Q: What is the target, and where is its site?

A: It is a bacterial VapC family toxin from a type II toxin-antitoxin system. The site is a largely helical surface with adjoining loops.

Q: Here is the target: MRLLLDTHVYLWVRADSDRLPLRFREAIADPRNMKFISSLSTAEIAVKRAVGKLDFDGPMHRPLVELGFDELSFSHEHARVLDSLPLKHRDPFDRMLIAQAIAEGLTLVTVDAKFSQYDVSLLPSV

And the starting 67-residue minibinder: NVESVLFDQALRVAKAVYKAMEGKGEEEVKAAVRRLFEENRSKFPDPESYEFTKLLTLQFVEALKLN

Folding the sequences together gives this model.
Amino acid sequence: MRLLLDTHVYLWVRADSDRLPLRFREAIADPRNMKFISSLSTAEIAVKRAVGKLDFDGPMHRPLVELGFDELSFSHEHARVLDSLPLKHRDPFDRMLIAQAIAEGLTLVTVDAKFSQYDVSLLPSV
Amino acid sequence: NVESVLFDQALRVAKAVYKAMEGKGEEEVKAAVRRLFEENRSKFPDPESYEFTKLLTLQFVEALKLN
């Protein structure tokens, strides 16, 4: 599988949190899967820090490559897919991440049930 | 690459406008962003780069106001 983590799942992986569902942990640990983190997750962290809503006390210094992740940049093609998405009232980071997943044919790894309302591939949490 | 540079620029502009217009409503801030981009259109190398950067800036402003 080609996996795209949302920001929360990514932070749980970095913190080695027991909040991470076992199925997600197994899929992320499987060397047959490609694992991506979006530049949107870096931007979301920066935004949440700027508004005082992120209090994360985990190790953030490890490079993505040491964790087995590739970084996925947001592209013009992803922006075009975003323009076609039907739900205008969703979080902008969620909409942009969905657009990336659709454009690149990726499976989203998220616990947020709201993503099931889109025509996007999701990894089951159970 | 050029898209990564424009992405970072959009984030910086969004944070600057958000700070400068603290206390203003989301739609007022977005309107200011649109005017800023229109006034500076000639500073972009092509229409695609302009639209990409403007789109991202508006999304980041929305995210800043929601949080």

How are mutants judged?

A: Each is compared with the incumbent, the best design so far. All structures and outcomes are computed, not measured in a laboratory.

Q: Does p.Tyr18Asn/p.Glu48Leu bind less well than the starting design?

A: Yes, far less well, as predicted. Binder Tyr18 originally touches target Val51, while Glu48 meets target His76 and forms a salt bridge with Arg80. The mutant has no reliable placement, and the replacements' effects cannot be separated.

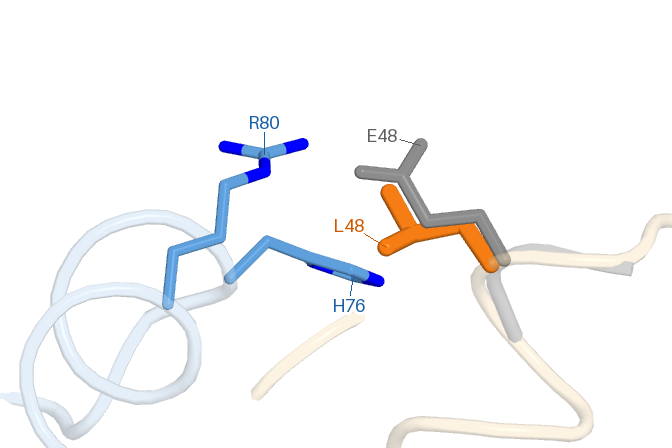
p.Glu48Leu is overlaid on the earlier pose, old side chain gray and new orange, with target His76 and Arg80 blue. Only one of the repeated predictions is pictured each time, with dashes for its possible hydrogen bonds; the text goes by what most predictions agree on, which may be fewer bonds.

Q: With p.Gln59Tyr/p.Phe60Val/p.Ala63Val, would the complex be more or less stable?

A: Much less stable in the prediction. The original residues together cover target Pro92, Phe93 and Met96. The new contacts are uncertain, but shrinking the binder's ring while enlarging its neighbours plausibly spoils that hydrophobic fit.

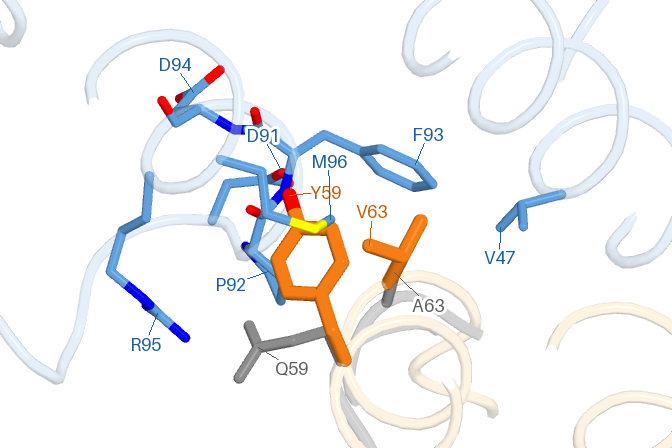
p.Gln59Tyr/p.Ala63Val is overlaid near target Pro92, Phe93 and Met96.

Q: Before I order p.Glu3Leu/p.Phe7Ala/p.Tyr18Val, does it hurt binding?

A: Yes, predicted binding suffers greatly. Binder Glu3 hydrogen-bonds to target His76, Phe7 lies against target Leu40, Ala43 and Phe74, and Tyr18 reaches target Val51. No dependable arrangement emerges, perhaps because both polar bonding and aromatic surface disappear.

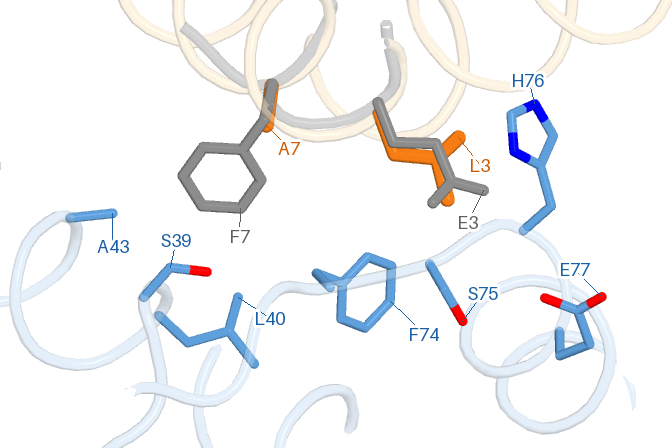
p.Glu3Leu/p.Phe7Ala is overlaid near target Leu40, Phe74 and His76.

Q: Is p.Leu11Thr/p.Glu48Tyr/p.Leu64Val a stronger binder than the incumbent?

A: No, it is predicted to be far weaker. The original residues touch target Ala43, His76 and Val47, respectively. Shortening the leucines and removing the charge facing target Arg80 could both matter, though the mutant's contacts are unresolved.

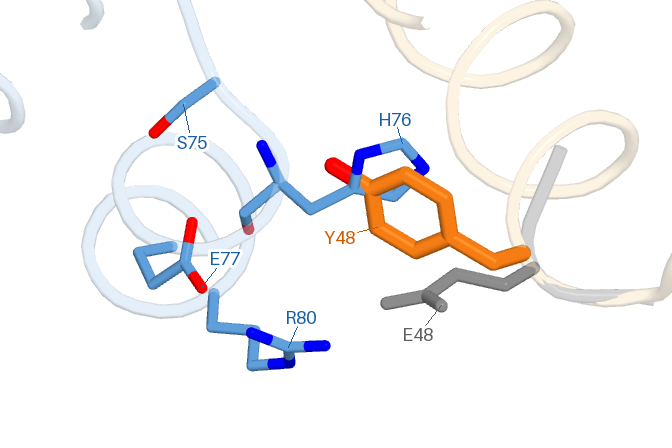
p.Glu48Tyr is overlaid near target His76 and Arg80.

Q: Is binding preserved in p.Leu6Glu/p.Glu22Lys?

A: Preserved and improved, in the prediction, so both carry forward. Neither original residue touches the target steadily. Binder Glu6 now hydrogen-bonds to target His76, as does binder Glu48, although Glu3 loses a bond there. This polar rearrangement may help, but binder Lys22, despite lacking steady contact, could contribute.

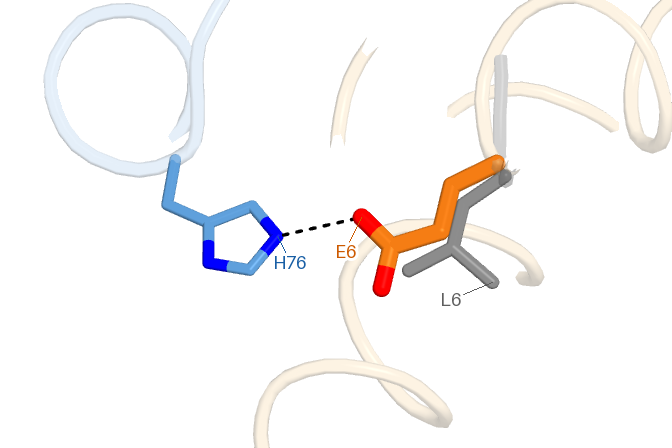
p.Leu6Glu is shown beside target His76.

Q: Does p.Asp46Arg/p.Ser49Asp/p.Glu62Thr compromise binding?

A: No, it is a predicted improvement and becomes the incumbent. Binder Arg46 newly grazes target His76, position 49 still grazes it, and position 62 still rests on target Pro92. Binder Glu48 loses its hydrogen bond and salt bridge, so the contacts do not explain the gain.

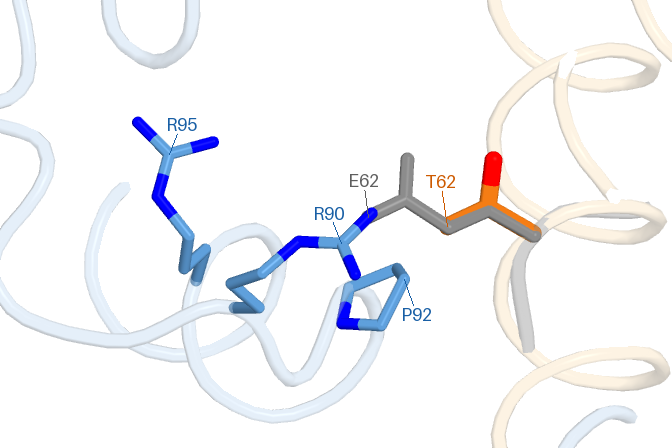
p.Glu62Thr is shown with target Arg90, Pro92 and Arg95.

Q: Does p.Leu11Met/p.Phe52Tyr bind less well than the incumbent?

A: Yes, modelled binding is far poorer. Yet binder Met11 keeps target Ala43 and adds Val47, while Tyr52 retains the ring's contacts and hydrogen-bonds to target Phe74's backbone. The contacts offer no explanation, though burying a hydroxyl might be costly.

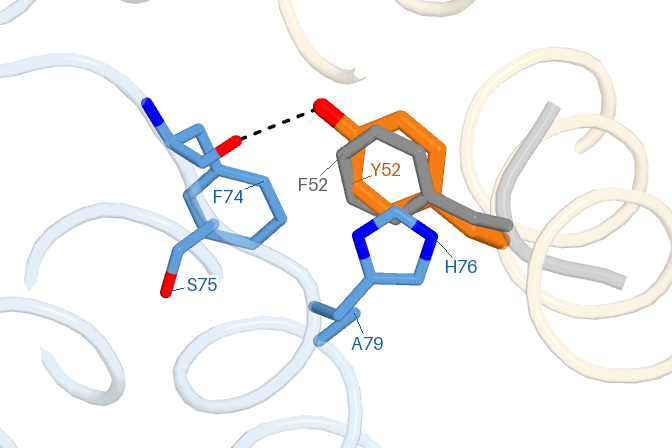
p.Phe52Tyr is shown with target Phe74, Ser75, His76 and Ala79.

Q: Would p.Leu56Gly/p.Leu64Met make the complex more or less stable?

A: Much less stable, as computed. These leucines in binder helix 3 touch target Phe74 and Val47, respectively. The mutant cannot be placed reliably; glycine removes a hydrophobic side chain and may also loosen the helix.

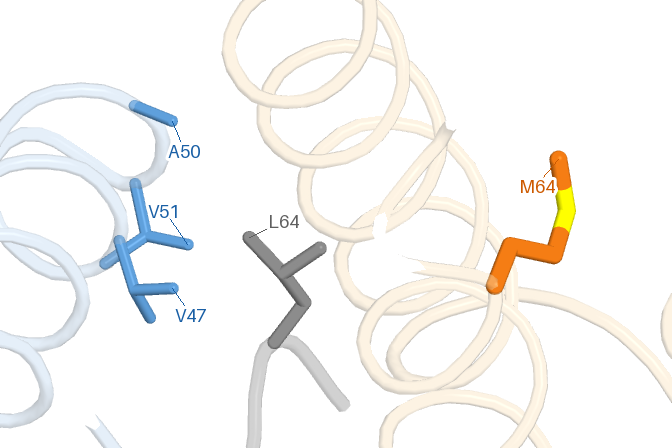
p.Leu64Met is overlaid near target Val47, Ala50 and Val51.

Q: Before p.Phe7Asn/p.Asp49Ser goes on the order sheet, does it hurt binding?

A: Yes, predicted binding drops sharply. Binder Asn7 hydrogen-bonds to target Ser39 and the Phe74 backbone but gives up packing against Leu40 and Ala43. Binder position 49 still brushes target His76. The new bonds seem a poor trade for hydrophobic coverage.

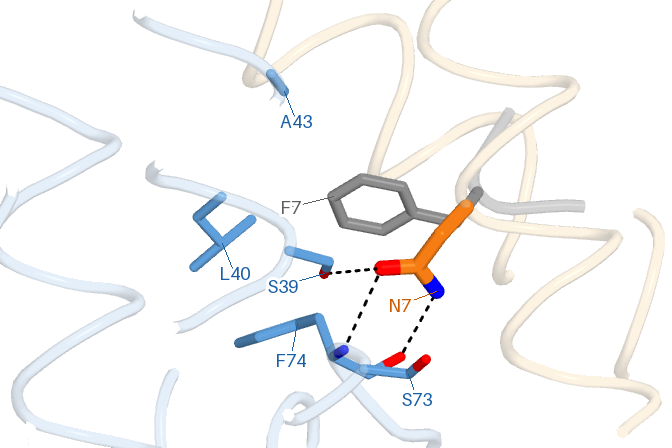
p.Phe7Asn is shown with target Ser39, Leu40, Ala43 and Phe74.

Q: Is p.Phe52Ala/p.Leu64Ala a stronger binder?

A: No, it is expected to be much weaker. Binder Phe52 spans target Phe74, Ser75, His76 and Ala79, while Leu64 meets target Val47. Alanines are probably too short for these surfaces, and no trustworthy bound structure emerges.

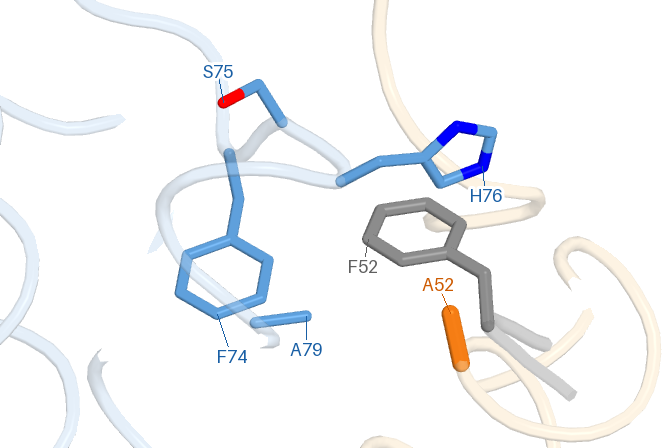
p.Phe52Ala is shown with target Phe74, Ser75, His76 and Ala79.

Q: Is binding preserved in p.Glu3Asn/p.Asn67Trp?

A: Yes, predicted binding is essentially preserved, and the incumbent stays. Binder position 3 loses its hold on target Ser75 and His76. Binder Trp67 exchanges target Val51 and Lys53 for Glu44, Val47, Lys48 and Phe93. Gains and losses may cancel.

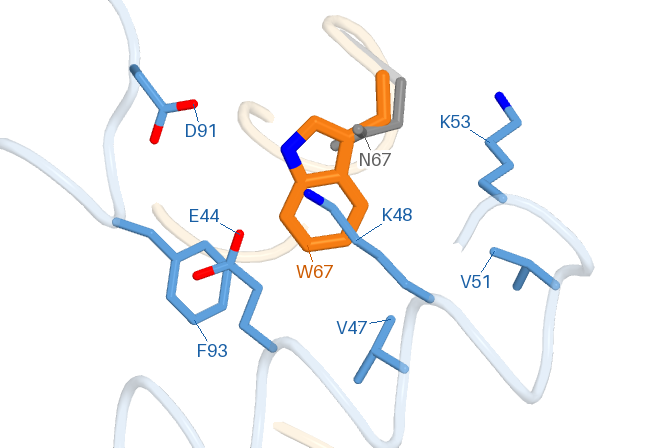
p.Asn67Trp is shown with target Glu44, Val47, Lys48 and Phe93.

Q: Does p.Gln59Ser/p.Lys65Leu compromise binding?

A: Yes, severely, in the prediction. Binder Gln59 reaches target Leu82, Pro92 and Met96, whereas serine keeps only Pro92. Binder position 65 has no steady contact either way, so lost reach is a plausible cause.

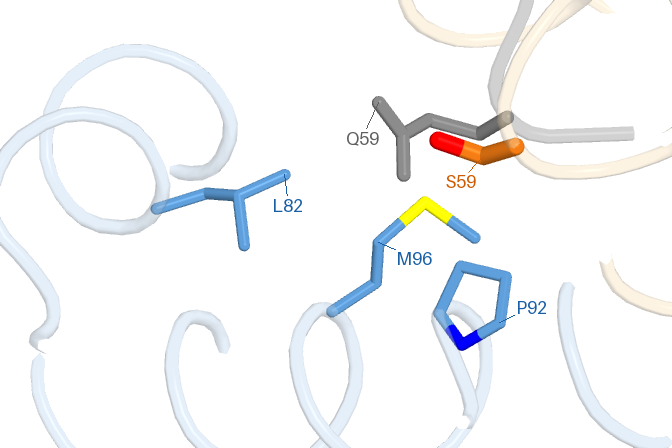
p.Gln59Ser is shown with target Leu82, Pro92 and Met96.

Q: Does p.Phe7Tyr/p.Phe60Tyr bind less well than the incumbent?

A: Yes, far less well, as modelled. Both binder rings touch target Ala43, with Phe7 also against target Leu40 and Phe60 against target Phe93 and Met96. The mutant's placement is uncertain; these nonpolar surroundings may accommodate hydroxyls poorly.

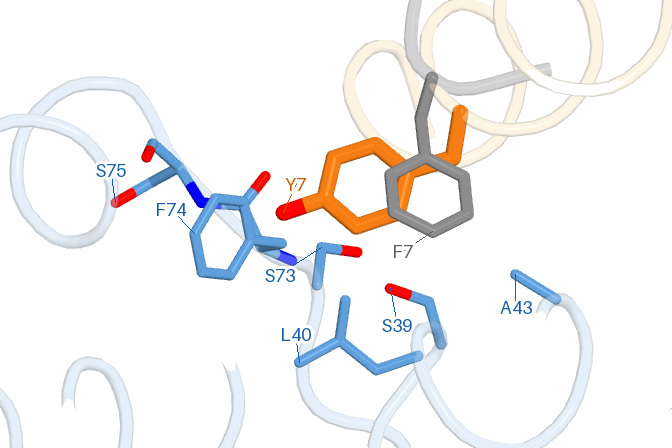
p.Phe7Tyr is overlaid near target Leu40, Ala43 and Phe74.

Q: With p.Lys15Leu/p.Asn67Gln, would the complex be more or less stable?

A: More stable, as predicted, and both are kept. Binder Lys15 has no steady contact, whereas Leu15 lightly touches target Ala50. Binder Gln67 retains target Val51 and a backbone hydrogen bond to Lys53, while trading packing on Lys53 for Val47. Either replacement may cover this nonpolar patch better.

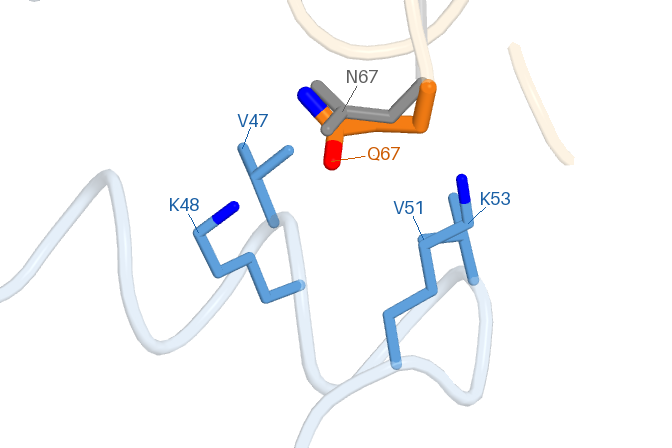
p.Asn67Gln is shown with target Val47, Val51 and Lys53.

Q: Before I order p.Glu26Arg/p.Phe52Ile/p.Thr62Ser, does it hurt binding?

A: Yes, computed binding suffers badly. The binder sits differently, losing Glu26's salt bridge to target Arg90, Phe52's packing around target Phe74 and Thr62's contact with target Pro92. No replacement makes steady contact; charge repulsion and lost packing could both contribute.

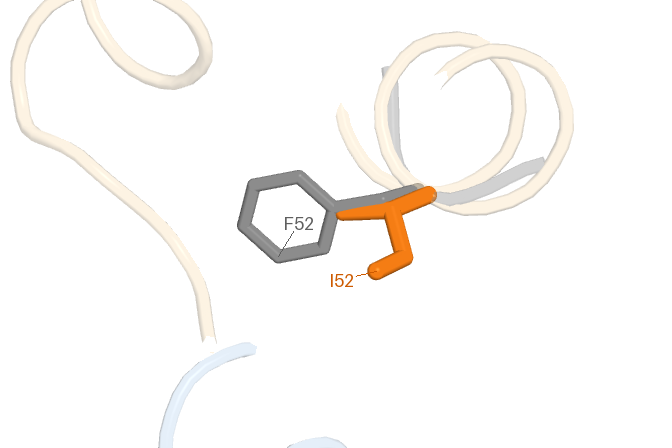
p.Phe52Ile is shown with the old binder overlaid on the new pose.

Q: Is p.Val5Glu/p.Asp49Tyr a stronger binder than the incumbent?

A: No, it is predicted to be far weaker. Binder Val5 lacks steady contact, and Asp49 only skims target His76. The mutant has no reliable placement, which those sparse contacts do not explain.

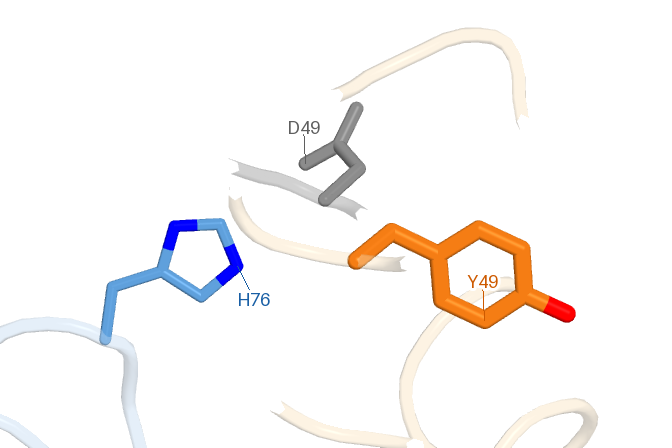
p.Asp49Tyr is overlaid near target His76.

Q: Which design is best overall?

A: The one carrying p.Leu6Glu/p.Lys15Leu/p.Glu22Lys/p.Asp46Arg/p.Ser49Asp/p.Glu62Thr/p.Asn67Gln. It is predicted to bind far better than the start, with a confidently modelled interface.

Its sequence is: NVESVEFDQALRVALAVYKAMKGKGEEEVKAAVRRLFEENRSKFPRPEDYEFTKLLTLQFVTALKLQ

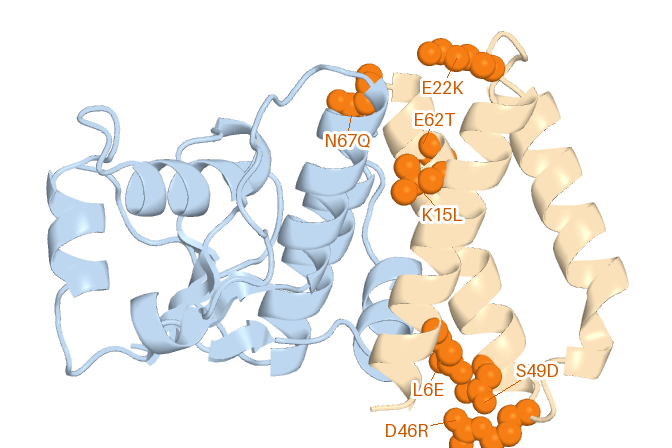
The final complex shows the target pale blue, the binder pale orange and the changed side chains as orange spheres.

Q: What does this target want from a binder?

A: The predictions favor a hydrophobic face on binder helices 1 and 3. Phe7 covers target Leu40, Ala43 and Phe74; Phe52 lies along target Phe74 to His76 and Ala79; and Phe60 meets target Phe93 and Met96. Binder leucines 11, 56 and 64 fill in around them, and Gln59 has the length to reach target Leu82 and Met96.

At the rim, they favor hydrogen-bonding partners for target His76, such as binder Glu6, an acidic residue at binder position 26 facing target Arg90, and binder Leu15 and Gln67 near target Val47, Ala50 and Val51.

They disfavor shrinking the central side chains or turning the phenylalanines into tyrosines, even when hydrogen bonds are gained. Because every mutant combines replacements, each position's preference remains an inference.